The binder covers a mixed surface on aminodeoxychorismate lyase from Clostridiales bacterium GWB2_37_7, where loops bearing charged side chains lie beside a short strand and helices with exposed tyrosines. It is a minibinder of 64 residues, with a long loop followed by two helices. All structures and binding outcomes described here come from computational prediction, and none has been measured.

Target sequence: MTLDQVVILASIIEREAKWDKDRKTISAVFHNRLKKNMKLESCATVQYLLKDQKPDLTYEDLKVDSPYNTYMYAGLPIGPISSPGAKSIEAALYPDDVDYLFFFVSKDGSHIFSRTYEEHLNAQNKLK

Starting binder sequence: QSSAASLSRVPGGLNPQPGMTRKEAIAYMRKRIEVFRNMGASEEELEELREYYRDILEREYPNQ

Modelled complex:
Amino acid sequence: MTLDQVVILASIIEREAKWDKDRKTISAVFHNRLKKNMKLESCATVQYLLKDQKPDLTYEDLKVDSPYNTYMYAGLPIGPISSPGAKSIEAALYPDDVDYLFFFVSKDGSHIFSRTYEEHLNAQNKLK
Amino acid sequence: QSSAASLSRVPGGLNPQPGMTRKEAIAYMRKRIEVFRNMGASEEELEELREYYRDILEREYPNQ
């Protein structure tokens, strides 16, 4: 992973994480997705490219053709989406050693992680 | 910085996995629509999601 790639990934972690405790695990999910050529699907990258703050993203927003849009293209966005702090850079360099591929955000801003799509669906259903 | 949309429980897993056949991708999309319905999505939102998936199928999973 090049230095530029570390900074780009850290910029996404910076926007995704509310709590320090989640940064390395969020990083692990993104690292695992990159290894599998999965789309990162980070809302933060779409919000960055739109430039206007929207209360809700629409499915049309997720289709915007931009090299920043991680719903449309696999891999890292073309550039950073924030100025990452030291904790996010550390997490990008030293992700947790876990096999998670999915997460969603709970009400308190913490992340809930899953290995498979079915686990992900089950965890979401439990919180409804 | 958070947004109201990021708290709606949709991030991650919206698109089918790489390497899926068209049939597998359709099954994945149908399960995802069911998740949104169970989370209280309106029929208008579900129709927008179906349109999004139609575009993904055409673009990334062309008919064989």

At the start, binder loop residues G13, L14 and N15 hydrogen-bond to target E41. The first helix meets target Y117, L121 and Q124, while the second rests against target Y59 and forms salt bridges with K39 and K63. Every mutation is in the binder, and each mutant is made from and compared with the baseline, the best design so far.

P11→S is superior by the score. The proline only grazes target Y71 and F103, whereas serine at this loop position hydrogen-bonds to target R33 and the backbone of E41, and both packs against F103 and pairs with its backbone. Serine has a hydroxyl and a backbone NH that proline lacks, which probably help the loop settle in. Binder L7 also gains contact with target T58, and binder V10 with target F104 and Q124. This mutant becomes the baseline.

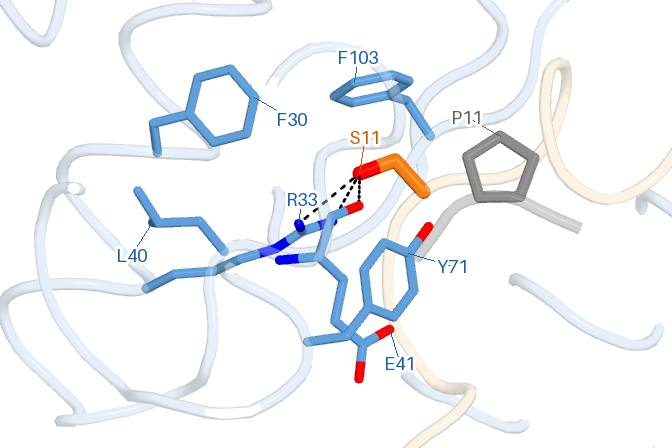
P11→S, with the old side chain in gray, the new one in orange, and target residues including R33, E41 and F103 in blue. In every panel, a dashed line is a polar contact in that particular model; some don't hold up in repeat predictions, and the text doesn't count them.

S11→I is predicted to be harmless, though it brings no gain. Isoleucine gives up the serine's hydrogen bonds and makes only light contact with target E41, C43, Y71, F103 and H120. New interactions elsewhere, including a salt bridge from binder K31 to target E118, may offset the loss. The baseline keeps S11.

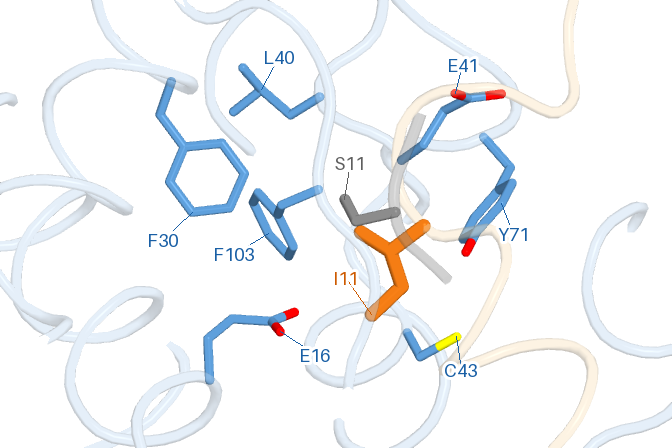
S11→I among target L40, E41, C43, Y71 and F103.

L14→Y, farther along the loop, is far inferior by the score and is dropped. Like leucine, tyrosine lies against target Y59 and Y71 and bonds to E41 through its backbone. The contacts thus leave the decline unexplained, although a longer, rigid ring may fit this space less well than a branched aliphatic side chain.

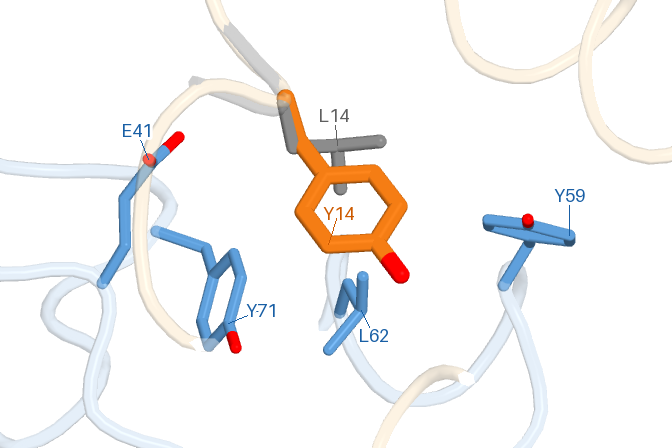
L14→Y with target E41, Y59, L62 and Y71.

In the second helix, L49→F is predicted to be harmful. Either side chain rests on target Y59, but the mutant gains contacts between its first helix and target Y117, E118 and N125 while binder L7 loses target T58. The extra bulk may alter how the binder sits, and L49 stays.

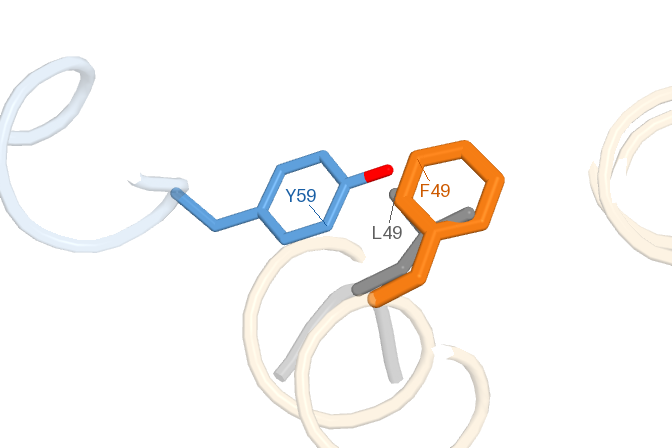
L49→F beside target Y59.

L14→F is predicted to be very harmful. The binder shifts, and position 14 leaves target E41, Y59 and Y71 for Y117. Binder L7 comes away from target T58 and L62, and binder R9 loses its backbone pairing with target V105. Since phenylalanine fares badly as tyrosine does, the aromatic ring is a likelier cause than the hydroxyl. Leucine is retained.

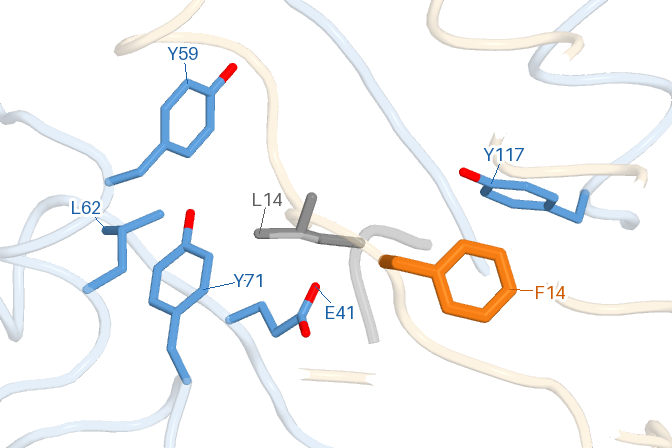
L14→F with target E41, Y59, Y71 and Y117.

The loop mutation S8→P leaves the design about level by the score. Serine only brushes target C43 and P55, and proline finds no lasting partner, so there seems to be little to lose here. Added contacts between the first helix and target Y117 bring no net advantage, and the mutation is not kept.

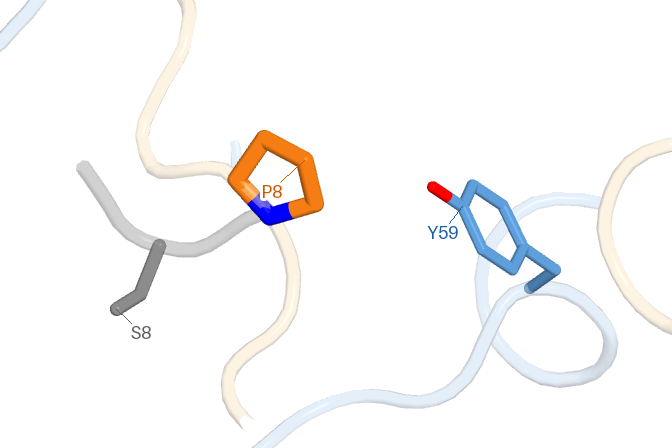
S8→P near target Y59, with the old binder laid onto the new pose.

R32→Q, in the first helix, is predicted to be harmless. In this baseline the arginine skims target Y117, L121 and Q124. Glutamine, neutral but still polar, hydrogen-bonds to Y117, while binder L7 loses contact with target T58. The positive charge appears dispensable, but without a gain the baseline stands.

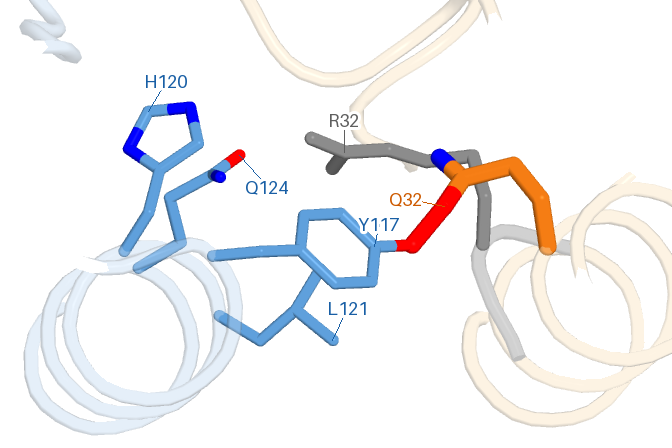
R32→Q facing target Y117, H120, L121 and Q124.

One helical turn along, V35→F is predicted to be helpful. Valine packs against target L121, and phenylalanine keeps that contact while extending to Q124. The broader side chain plausibly covers more of this target helix, including the nonpolar stem of the glutamine. F35 joins S11 in the baseline.

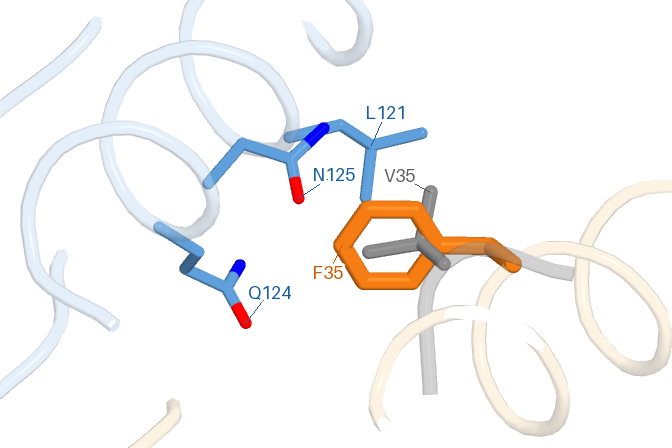
V35→F against target L121, Q124 and N125.

By the score, R32→L is far inferior. The arginine now has only a glancing contact with target Y117, yet with leucine the binder can no longer be placed reliably on the target, so there are no new contacts to interpret. The tolerance of glutamine suggests that polarity matters here, although that mutant lacks F35. R32 remains.

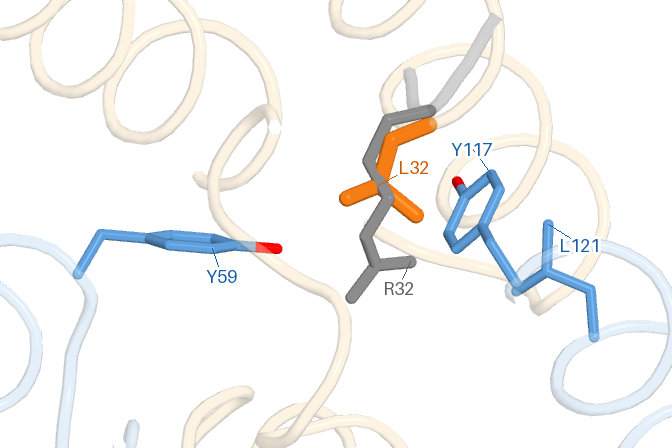
R32→L with target Y59, Y117 and L121.

S11→V is predicted to be strongly harmful and is discarded. Valine still touches target F103 but loses the serine's hydrogen bonds to R33 and the backbones of L40, E41 and F103. Binder F36 and Y52 also part from target Y59, and binder L7 from target T58. The missing bonds cannot be the whole explanation, because isoleucine loses such bonds without penalty on the earlier baseline. The difference may lie in that mutant's compensating contacts or in the changed background.

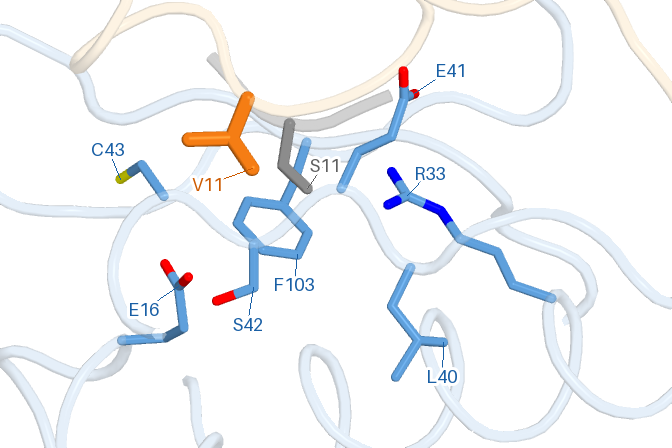
S11→V among target R33, L40, E41 and F103.

L49→F, now in the presence of F35, is again inferior by the score. Phenylalanine keeps the leucine's contact with target Y59, but binder L14 loses its own, and binder N15 no longer packs against target E41. Despite new hydrogen bonds to target L57 and K39, the larger residue seems to disturb the fit around Y59. The baseline is unchanged.

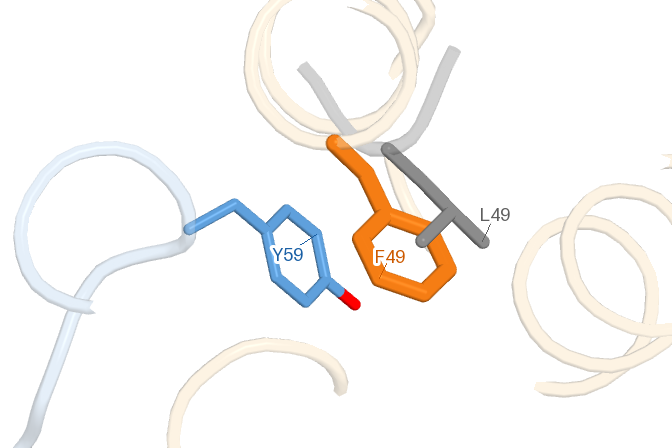
L49→F next to target Y59.

G13→I is predicted to be highly harmful. Glycine bonds to target E41 through its backbone, and isoleucine trades that bond for packing against target R33, E41 and F102. The first helix gains contacts, but binder V10 loses target F104 and Q124, and binder L7 loses target T58. A branched side chain probably denies the loop the close approach or backbone shape that glycine allows, and G13 is kept.

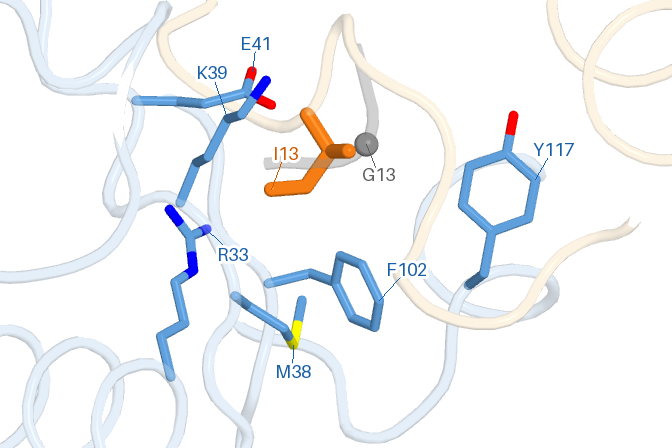
G13→I with target R33, M38, E41 and F102.

F36→E, in the first helix, is superior by the score. Phenylalanine lies against target Y59, whereas glutamate hardly reaches it, and binder Y52 also loses its packing with target Y59 and M72. These losses do not explain the gain. One possibility is that a flexible, water-friendly side chain eases crowding around a tyrosine that other binder residues already cover. The baseline now carries S11, F35 and E36.

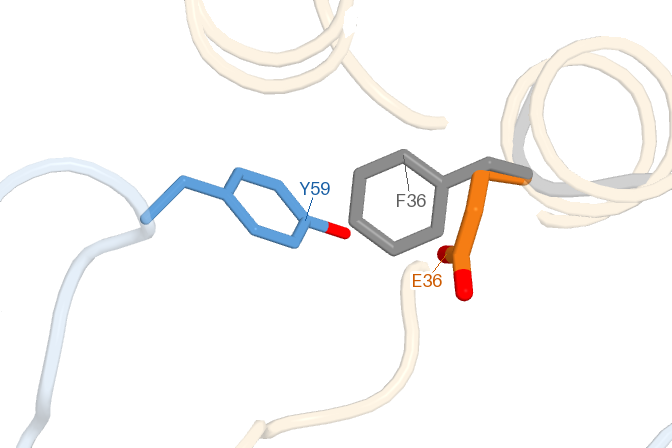
F36→E beside target Y59.

E48→A, in the second helix, makes no appreciable difference by the score. Alanine touches target Y59 as glutamate does, suggesting that this contact needs neither the charge nor the length. The mutation is not carried forward.

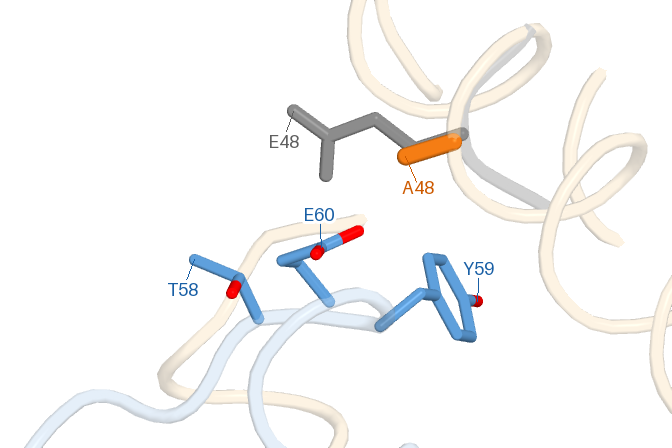
E48→A with target T58, Y59 and E60.

With E36 in place, L14→Y is once more predicted to be very harmful. Tyrosine retains the backbone bond to target E41 and the contact with Y59, but loses the leucine's packing against Y71. Binder E36 and Y52 gain hydrogen bonds, while binder R32 loses its bond to target Y117. The preference for leucine appears to survive the change of background, and L14 stays.

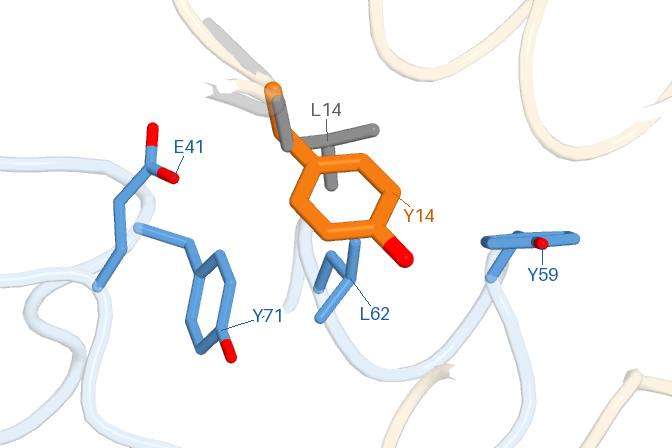
L14→Y amid target E41, Y59, L62 and Y71.

Near the start of the chain, A5→S is predicted to be harmless. A faint contact with target Q124 gives way to a faint one with target D56. The added hydroxyl finds no steady partner, consistent with a peripheral position, and the baseline keeps alanine.

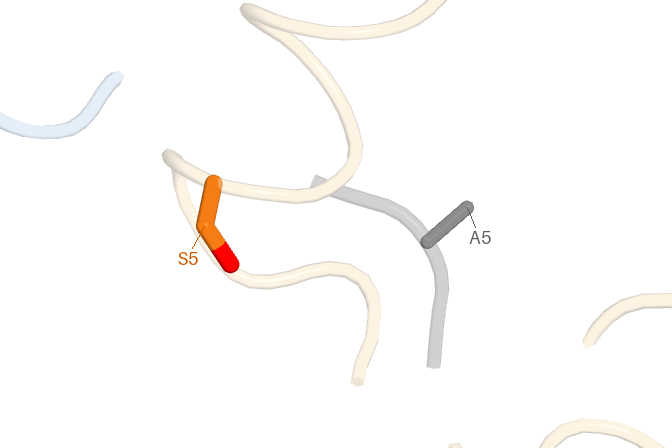
A5→S, with the old binder laid onto the new pose and no target residue close enough to draw.

A27→E is neither superior nor inferior by the score. At this position in the first helix, neither residue engages the target steadily, so the new charge probably stays in water. It is not adopted.

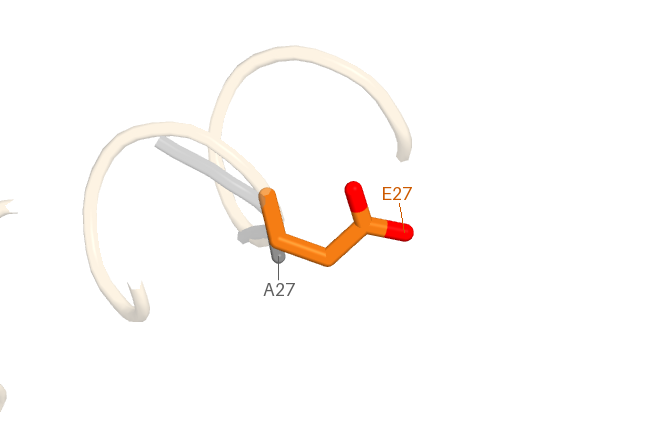
A27→E, with no target residue near enough to show.

K23→E, in the same helix, is predicted to be neutral. Lysine and glutamate both lack a lasting target contact, which likely explains why even a charge reversal matters so little. The baseline retains K23.

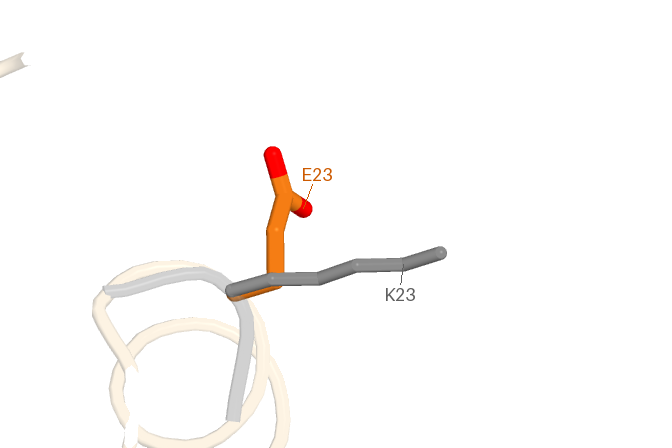
K23→E, with no target residue within drawing range.

In the loop, R9→N is about even with the baseline by the score and does not replace it. Asparagine loses the arginine side chain's hydrogen bond to the backbone of target V105, but preserves the backbone pairing and packing with that residue. Binder M39 also picks up target Q124. The main chain seems to do much of the work at position 9.

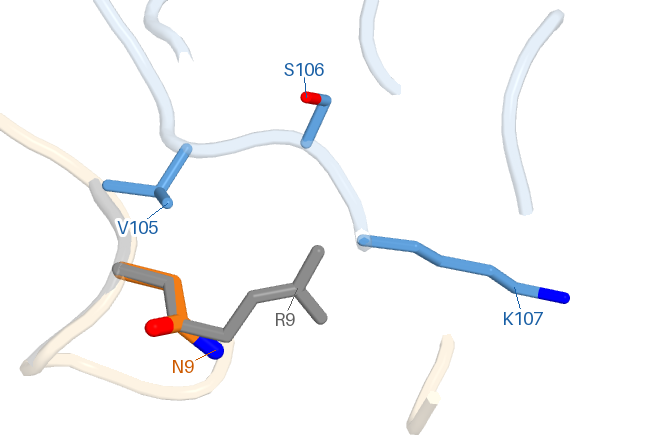
R9→N alongside target V105, S106 and K107.

The best design is P11→S/V35→F/F36→E. It is far superior to the starting binder by the score, and its interface is predicted with confidence.

Final binder sequence: QSSAASLSRVSGGLNPQPGMTRKEAIAYMRKRIEFERNMGASEEELEELREYYRDILEREYPNQ

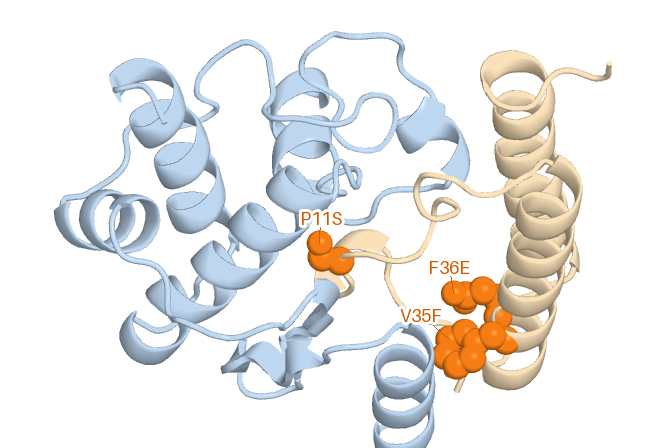
The final complex, with the target in pale blue, the binder in pale orange, and the side chains of P11→S/V35→F/F36→E as orange spheres.

Against this target, the predictions favor a closely fitted loop rich in hydrogen bonds. Binder position 9 pairs with the backbone of target V105 as either arginine or asparagine. Serine is the preferred residue at 11, linking target R33, the L40–E41 backbone and F103, though isoleucine matches it in one background. Glycine at 13 and leucine at 14 bond to target E41 through their backbones, and the leucine fits against target Y59 and Y71. Binder L7, V10 and N15 add to this modelled interface, as do salt bridges from binder D55 and E60 to target K63 and K39, but none of these is tested by mutation.

On the binder's helices, the predictions favor a polar residue at 32 near target Y117, a broad aromatic one at 35 over target L121 and Q124, and glutamate at 36 with leucine at 49 beside target Y59. The substitutions tried at 5, 8, 23, 27 and 48 matter little. The choices to avoid are proline or valine at 11, a bulky branched residue at 13, leucine at 32, and aromatic rings at 14, 36 or 49, all of which border target Y59.